The site on this DksA C4-type domain-containing protein posed a mixed chemical problem: its strands and helices displayed lysines and arginines among acidic residues, with aromatic rings close by. An antibody Fv had to cover the nonpolar surfaces while accommodating both kinds of charge.

Target sequence: MNDELPPQIQAIAGRIADGWAETIDVGPGWFELLARLDRQLAEISPGYVIEQCKTKFGTLRYYARPEDADHPDAAQFSDIIRDAADESATPCEDCGQPAQQVTIRGSVWTLCPAHAQQRTNPSEMSAG

Starting Fv: VH: QITLKESGPTLVKPTQTLTLTCTVSGFSLTRYNVHWIRQPPGKALEWLGVILILGVALYNAAFMSRLTITKDNSKNQVVLTMNNMDPVDTATYYCARELGVYTAFAYWGQGTLVTVSS VL: DIQMTQSPSSLSASVGDRVTITCKASQDISSFVAWYQQKPGKAPKLLIYDASRRQTGVPDRFSGSGYGTDFTFTISSLQPEDIATYFCQQYYTDFITFGQGTKLEIK

Predicted complex (target, then binder):
């Protein structure tokens, strides 16, 4: 894990189940959203586990399960995850500023104009 | 009850443009992505593309030069347009919806067979 | 693109048999695999997602397993109504690909 991650995000990474990559594969612009999502899910299932956290189709994909397979509030747990995915379609993944979906090399991202440009032409941006 | 239904012509001549409409019910196009998938007779399913909740489309690279997917949220309609049809495009065309955050297709239309022949 | 290589392409078995179908992904796709049943003239029906989770309403005899590149779909005791073609699907990336299918017949 990157030791520079905020403590709340380090705690989320600690929920990643054995055998899965120990990474949070989304940009820092979504970290506030992740912290809220984690609190909501932990309220339902304090010991819930994560399989993966990544971006797909420009939105958050938070693959997580309650501690118990037969948890009585599993539907609410899933609804909270889906609502977080919906919420992620507005803030730039990299910085949190208002954003829109863009297609870069065949994949869709939610990015502000500056970060969309940076991701499209990373060698040009890093050279400046 | 969640439903999807494909409609449009069943016979198209080579070089013509195919337009299919997927009419959805029981969910909002502002909340769920809808995919187009086709199946040539006796062959594997082929993913064509998706229209995302905010209106951006993503296409299978093999079809992107002649494929357009659009939607009208208020009409509950997703529209597939495929230019320059060829006999190899003969297939059953399906629209389908994702299962929550999983891109596994829990809900399918009945499909519509489109035959392309001269 | 991620290729899904499904085996066997066809299979004949008796009622009550254990049936096993496999899919191999061309790269690590974690658990992002779904399995479908398709009967002639019908749309596919989702049976399994996330490699091992049964969709609502799917009988217990259908199961899935695997992680990474090698995935298995099992019917524990074949029933007459299970005559169908079965497909795997990956959804690890933004591009979706399907296995070529396994046609299951009953002797």
């Amino acid at each position: 894990m990157n030791d520079e991650l905020p403590p709340q995000i380090q705690a989320i990474a600690g929920r990643i189940a054995d055998g899965w990559a120990e990474t949070i594969d989304v940009g820092p612009g979504w970290f506030e959203l992740l912290a809220r999502l984690d609190r909501q899910l932990a309220e339902i299932s304090p010991g819930y586990v994560i399989e993966q956290c990544k971006t797909k189709f420009g939105t958050l994909r938070y693959y997580a399960r309650p501690e118990d397979a037969d948890h009585p509030d599993a539907a609410q747990f899933s609804d909270i995850i889906r609502d977080a995915a919906d919420e992620s379609a507005t803030p730039c993944e990299d910085c949190g500023q208002p954003a829109q979906q863009v297609t870069i090399r065949g994949s869709v991202w939610t990015l502000c104009p500056a970060h969309a440009q940076q991701r499209t032409n990373p060698s040009e941006m890093s050279a400046g | 009850q969640i439903t999807l239904k494909e409609s449009g012509p069943t016979l198209v001549k080579p070089t013509q443009t195919l337009t299919l409409t997927c009419t959805v019910s029981g969910f909002s196009l502002t909340r769920y992505n809808v995919h187009w998938i086709r199946q040539p007779p006796g062959k594997a399913l082929e993913w064509l593309g998706v229209i995302l909740i905010l209106g951006v489309a993503l296409y299978n690279a093999a079809f992107m030069s002649r494929l357009t997917i659009t939607k009208d949220n208020s009409k509950n309609q997703v529209v597939l347009t495929m230019n320059n049809m060829d006999p190899v495009d003969t297939a059953t065309y399906y629209c389908a919806r994702e299962l929550g955050v999983y891109t596994a297709f829990a809900y399918w239309g009945q499909g519509t067979l489109v035959t392309v022949s001269s | 693109d991620i290729q899904m290589t499904q085996s066997p392409s066809s299979l004949s078995a008796s009622v009550g048999d254990r049936v096993t179908i496999t899919c191999k992904a061309s790269q690590d796709i974690s658990s992002f695999v779904a399995w479908y049943q398709q009967k002639p003239g019908k749309a596919p029906k989702l049976l399994i997602y996330d490699a091992s989770r049964r969709q609502t309403g799917v009988p217990d005899r259908f199961s899935g397993s695997g992680y990474g590149t090698d995935f298995t779909f099992t019917i524990s005791s074949l029933q007459p109504e299970d005559i169908a073609t079965y497909f795997c699907q990956q959804y690890y990336t933004d591009f979706i690909t399907f296995g070529q299918g396994t046609k299951l017949e009953i002797k």

All structures and changes in binding described here were computed predictions rather than measurements. Numbering is sequential along each chain, not by an antibody scheme. Binder residues are marked VH or VL, and unmarked residues belong to the target. Each design was compared with the baseline, the best sequence up to that point.

The first design combined VH L58F, VH Y102I and VL S31V, whose original side chains rested against Phe57, Tyr63 and Trp20, respectively. The predicted effect was negative. No reliable bound structure emerged, so the loss could not be traced to any one aromatic contact.

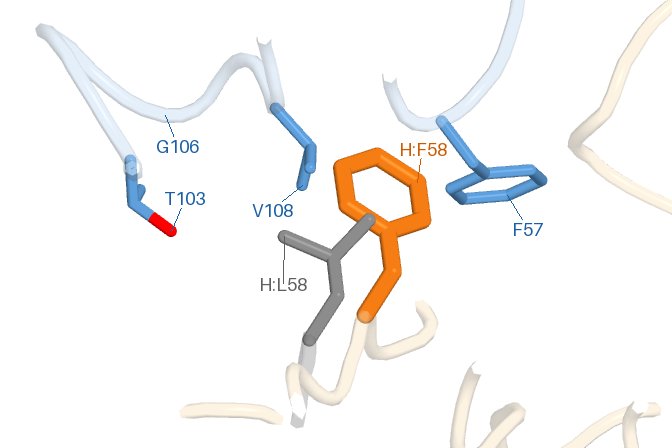
VH L58F, with the old side chain gray, the new one orange, and target Phe57, Gly106 and Val108 blue. Each close-up shows one of several predicted models, with close polar atoms joined by dashes; the text goes by what most predictions agree on, which may be fewer bonds.

Next came VH V50I, VH V101K and VL T93D. VH Val50 touched Phe57, and VH Val101 lay against Tyr63 and Ile81. Backbone hydrogen bonds joined VH Val101 to Arg61 and VL Thr93 to Lys56. Predicted binding was about the same, and the starting Fv remained the baseline. VH Ile50 still met Phe57, while VH Lys101 exchanged Ile81 for Tyr62. Both backbone bonds survived, probably because they depended little on the side chain.

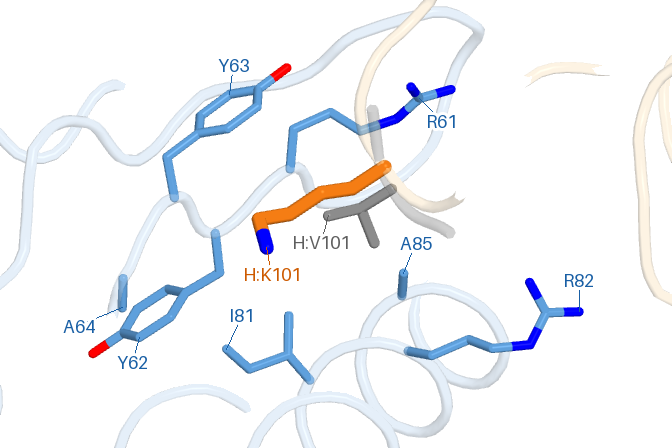
VH V101K with target Arg61, Tyr62, Tyr63 and Ile81.

VH R31P was paired with VH L52Y. VH Arg31 formed salt bridges with Asp83 and Asp86 and a backbone hydrogen bond to Arg82, while VH Leu52 contacted Phe57 and Val108. This design was expected to be a much weaker binder, and it could not be placed confidently on the target. Proline removes the charge and constrains the backbone, and tyrosine needs more room than leucine; either might have been responsible.

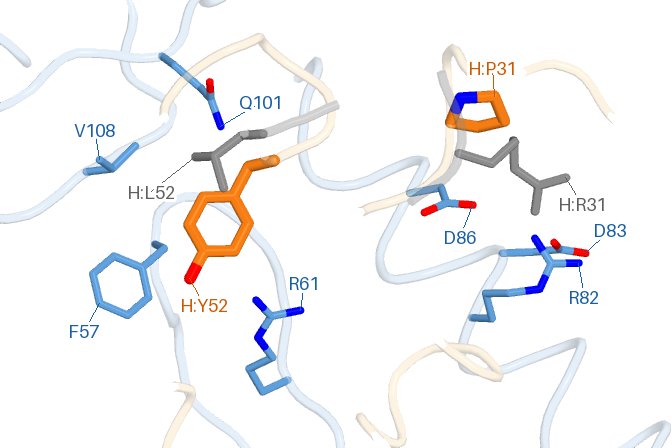
VH L52Y and VH R31P with target Phe57, Arg82, Asp83, Asp86 and Val108.

Another design joined VH G100W, VL F32D and VL D94V. VH Gly100 only grazed Arg82, and VL Phe32 lay against Gln52 and Tyr63. VL Asp94 touched Phe57 and hydrogen-bonded to the backbone of Phe57 and Val108. The predicted effect was strongly negative, with no trustworthy arrangement of the complex. Crowding by tryptophan was a plausible cause, as was the valine side chain's inability to hydrogen-bond.

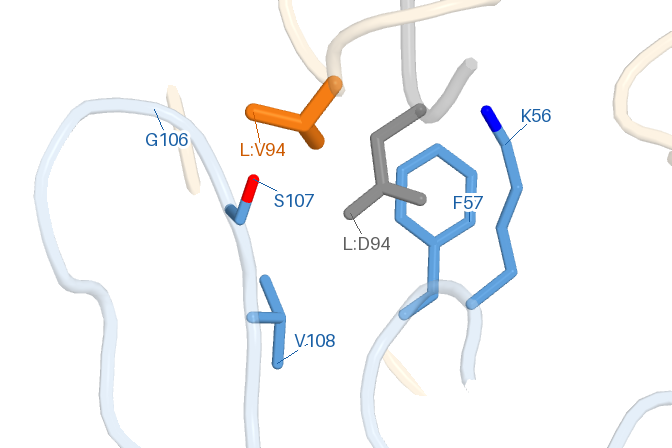
VL D94V with target Lys56, Phe57 and Val108.

VH T103P and VL Y91D replaced residues that hydrogen-bonded to Lys56, the threonine through its side chain and the tyrosine through its backbone. The design was predicted to bind much more tightly and became the baseline. VH Pro103 rested against Lys56, VL Asp91 kept the backbone bond, and VL Ser30 and VL Ser31 gained hydrogen bonds to Gln52. A stiffer loop or a negative charge near the lysine may have helped, but their contributions were not separated.

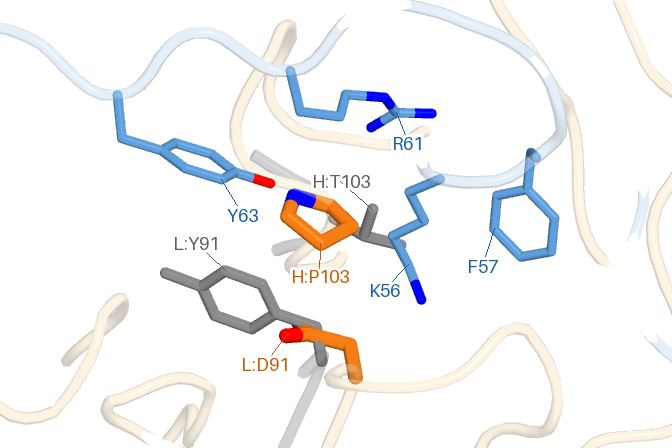
VH T103P and VL Y91D with target Lys56, Phe57, Arg61 and Tyr63.

On that baseline came VH Y32D, VL F32L and VL D94Y. VH Tyr32 contacted Arg82; VL Phe32 covered Gln52, Lys54 and Tyr63; and VL Asp94 held the backbone of Phe57 and Val108. Much weaker binding was predicted. VH Asp32 formed a salt bridge with Arg82, but VL Leu32 no longer reached Gln52, and VL Tyr94 touched Phe57 without the backbone bonds. Those losses may have outweighed the new charge pair.

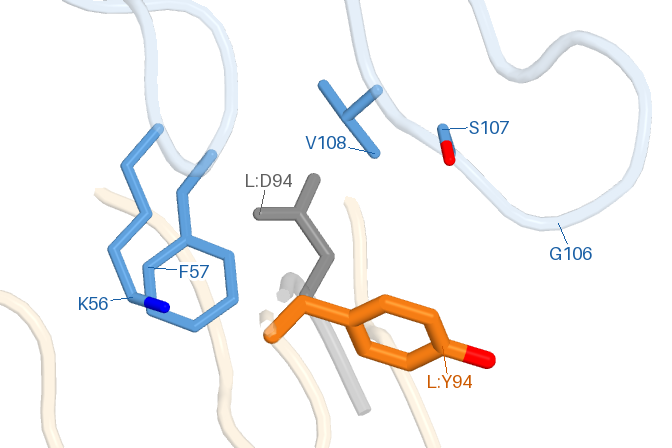
VL D94Y with target Phe57, Ser107 and Val108.

VL F32D was then combined with VL V33A and VL Q55A. Of the outgoing residues, only the phenylalanine touched the target steadily, at Gln52, Lys54 and Tyr63. The predicted effect was strongly positive, and all three replacements were carried forward. VL Asp32 hydrogen-bonded to Gln52 and formed a salt bridge with Lys54. VL Ser31 gained a hydrogen bond to Trp20, and VL Tyr67 one to the Ala21 backbone. A carboxylate probably suited this polar patch better than a ring, although the other replacements could have acted indirectly. The earlier loss in a design containing VL F32D therefore likely reflected its companions or its background.

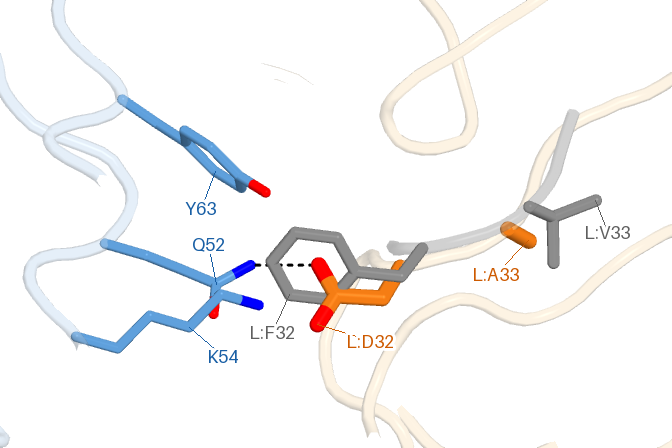
VL F32D and VL V33A with target Gln52, Lys54 and Tyr63.

VH L58A shortened a leucine touching Phe57, Gly106 and Val108, while VH P103T reverted the proline against Lys56. The predicted effect was neutral, and the baseline stood. VH Ala58 scarcely reached Val108, but VH Trp47 met Phe57, VH Thr103 hydrogen-bonded to Lys56 and Arg61, and VL Asp91 took over a salt bridge to Lys56 from VL Asp94. These contacts may have compensated for the lost packing.

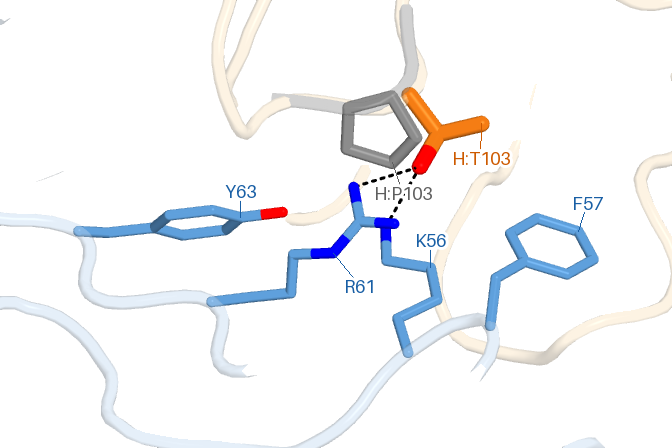
VH P103T with target Lys56, Phe57 and Arg61.

VH R31K and VH Y102F altered the arginine bridging Asp83 and Asp86 and the tyrosine lying on Tyr63. The design was expected to bind about as well as the baseline and was not adopted. VH Lys31 kept the Asp86 bridge, losing both the Asp83 bridge and the close approach to positively charged Arg82, changes that may have cancelled. VH Phe102 still met Tyr63, suggesting that the hydroxyl mattered little.

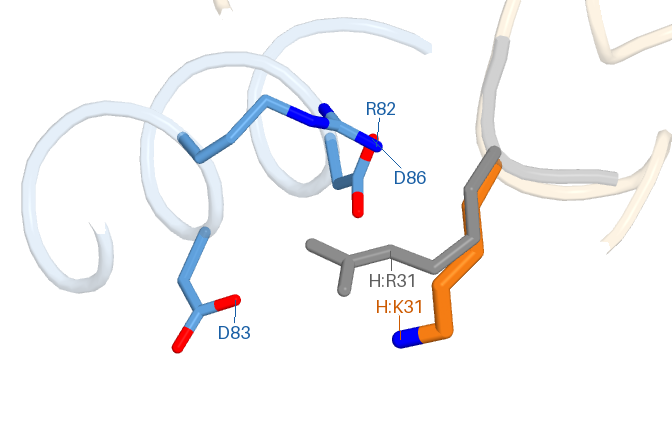
VH R31K with target Arg82, Asp83 and Asp86.

VL A33L, at a position without steady target contact, accompanied VL D91Y, which reverted the aspartate whose backbone bonded to Lys56. Predicted binding hardly moved, so neither was kept. VL Tyr91 only brushed Lys56 and Tyr63, while VH Tyr32 gained a hydrogen bond to Arg82. Like VH Pro103, VL Asp91 seemed dispensable in this background while the other remained, despite their large joint gain earlier.

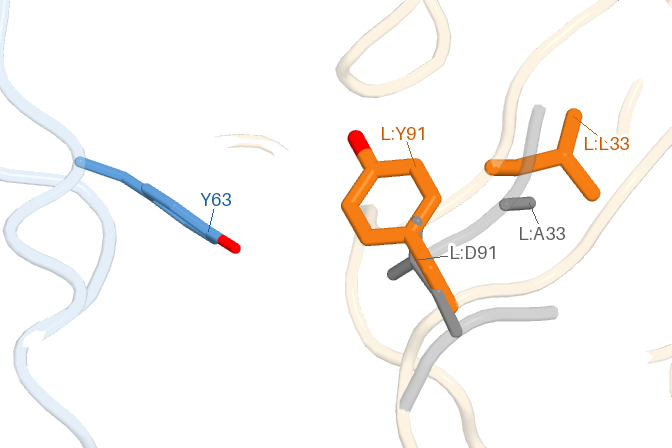
VL D91Y and VL A33L with target Tyr63.

The following design carried VH L52I, VH L54F and VL D91E. VH Leu52 had touched Phe57 and Val108, VH Leu54 had touched Ala89, and VL Asp91 had bonded to Lys56 through its backbone. It was predicted to bind more weakly. Yet those contacts persisted, VH Phe54 added Thr59 and Gln101, and VL Glu91 added a salt bridge to Lys54 and a hydrogen bond to Tyr63. The larger side chains may have displaced other parts of the interface: VH Val56 lost Gln101, VH Leu58 lost Gly106, and VL Asp94 lost its bond to the Phe57 backbone.

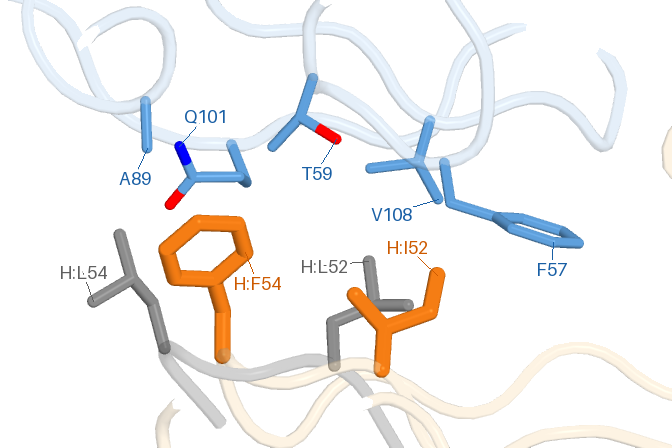
VH L54F and VH L52I with target Phe57, Thr59, Ala89, Gln101 and Val108.

VL A33L and VL D91Y were tried again, now with VL F95Q. Among the outgoing residues, only VL Asp91 had a steady partner, Lys56. No appreciable change in binding was predicted, and the baseline was retained. VL Gln95 hydrogen-bonded to the Gly106 backbone. Because the pair alone had also been neutral, this bond apparently added little, perhaps only repaying the cost of removing water from the amide.

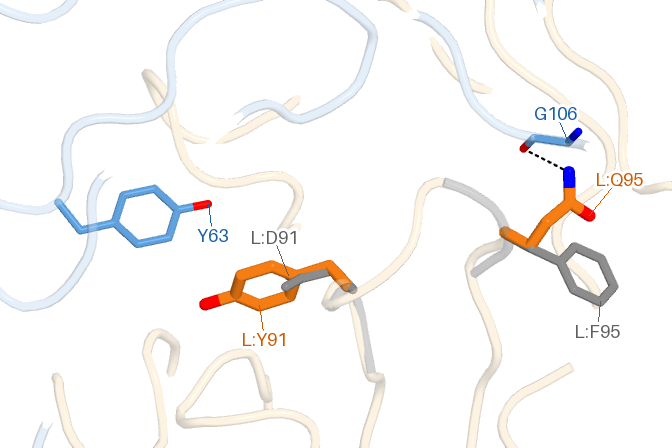
VL D91Y and VL F95Q with target Tyr63 and Gly106.

VL R53E reversed the charge of an arginine lying against Arg65, and VL Y92Q replaced a tyrosine whose backbone bonded to Lys56. The design was expected to be a comparable binder, and neither replacement was carried forward. VL Gln92 preserved the backbone bond. VL Glu53 formed a salt bridge with Arg65 but sat near Glu51, so one repulsion may have been traded for another.

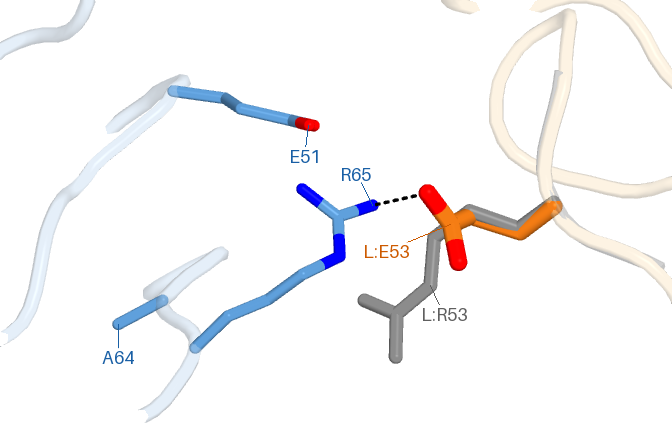
VL R53E with target Glu51, Ala64 and Arg65.

VH N33L, VH P103T and VL F95Y were introduced together. The asparagine had made glancing contact with Phe57 and Arg61, the proline had rested on Lys56, and the phenylalanine had no steady partner. The predicted effect was negative. VH Leu33 met Phe57 and VH Thr103 bonded to Arg61, but VH Leu54, VH Val56 and VH Leu58 lost Ala89, Gln101 and Gly106, respectively. A shift of that loop could have explained the loss; VH P103T had already appeared in a neutral design, making it an unlikely sole cause.

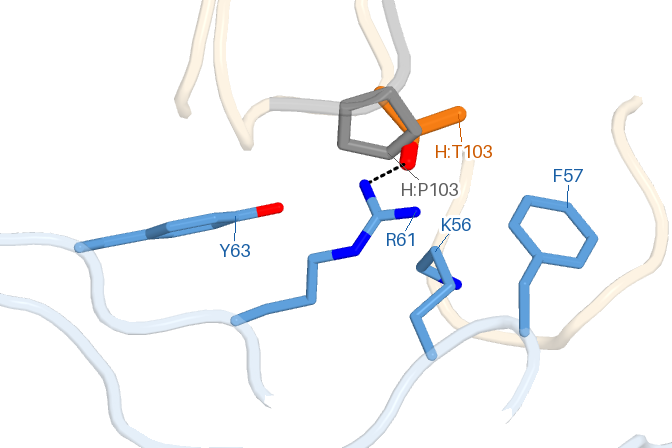
VH P103T with target Lys56, Phe57, Arg61 and Tyr63.

VH E98W, VL D32K and VL Y92H changed the partners of basic target residues. VH Glu98 had bridged to Arg61, VL Asp32 had engaged Lys54 and Gln52, and the VL Tyr92 backbone had bonded to Lys56. The design was predicted to bind far more weakly, and its placement was too uncertain to read contacts from. Removing both carboxylates and putting a lysine near Lys54 probably spoiled the charge match, though no replacement was isolated.

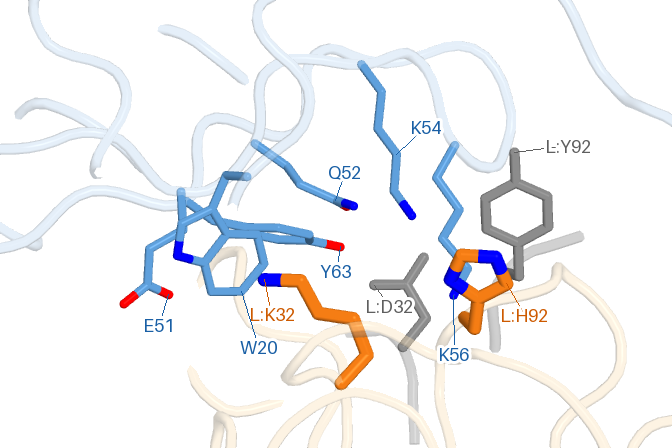
VL D32K and VL Y92H with target Gln52, Lys54 and Lys56.

The best design overall carried VH T103P together with VL F32D, V33A, Q55A and Y91D. It was expected to be a much stronger binder than the starting Fv, and its interface was modelled with confidence.

Final Fv: VH: QITLKESGPTLVKPTQTLTLTCTVSGFSLTRYNVHWIRQPPGKALEWLGVILILGVALYNAAFMSRLTITKDNSKNQVVLTMNNMDPVDTATYYCARELGVYPAFAYWGQGTLVTVSS VL: DIQMTQSPSSLSASVGDRVTITCKASQDISSDAAWYQQKPGKAPKLLIYDASRRATGVPDRFSGSGYGTDFTFTISSLQPEDIATYFCQQDYTDFITFGQGTKLEIK

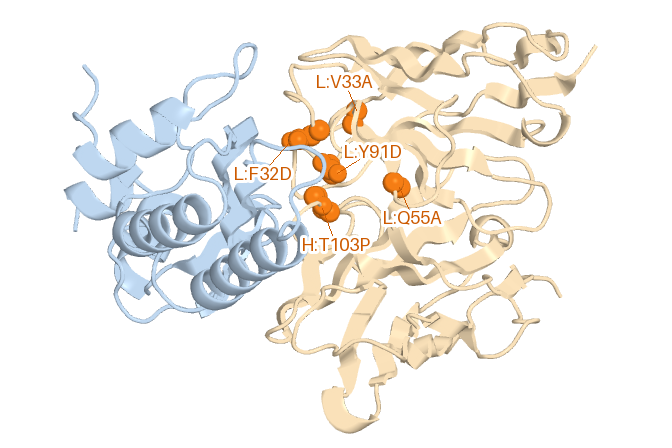
The final complex, with the target pale blue, the binder pale orange and side chains differing from the start as orange spheres.

The predictions favored acidic side chains facing the target's basic strands: VL Asp32 at Lys54 and Gln52, VH Glu98 at Arg61, and VL Asp94 at Lys56 and the backbone of Phe57 and Val108. Around Lys56 they also favored VH Pro103 with VL Asp91, although either could be reverted in some combinations. The helix bearing Asp83 and Asp86 suited arginine or lysine at VH 31, and Tyr63 suited tyrosine or phenylalanine at VH 102. Moderate aliphatic side chains at VH 50, 52, 54, 56 and 58 covered Phe57, Ala89, Gln101 and Val108, with alanine tolerated at VH 58 in one design.

Designs were predicted to bind more weakly when they put aromatic rings at VH 52, 54 or 58, proline at VH 31, tryptophan at VH 98 or 100, lysine at VL 32, or valine or tyrosine at VL 94. Each of these cautions rested on combined replacements. An added salt bridge or hydrogen bond was not enough in itself: the predictions favored designs that matched the target's lysines while preserving the surrounding packing and the hydrogen bonds to its backbone.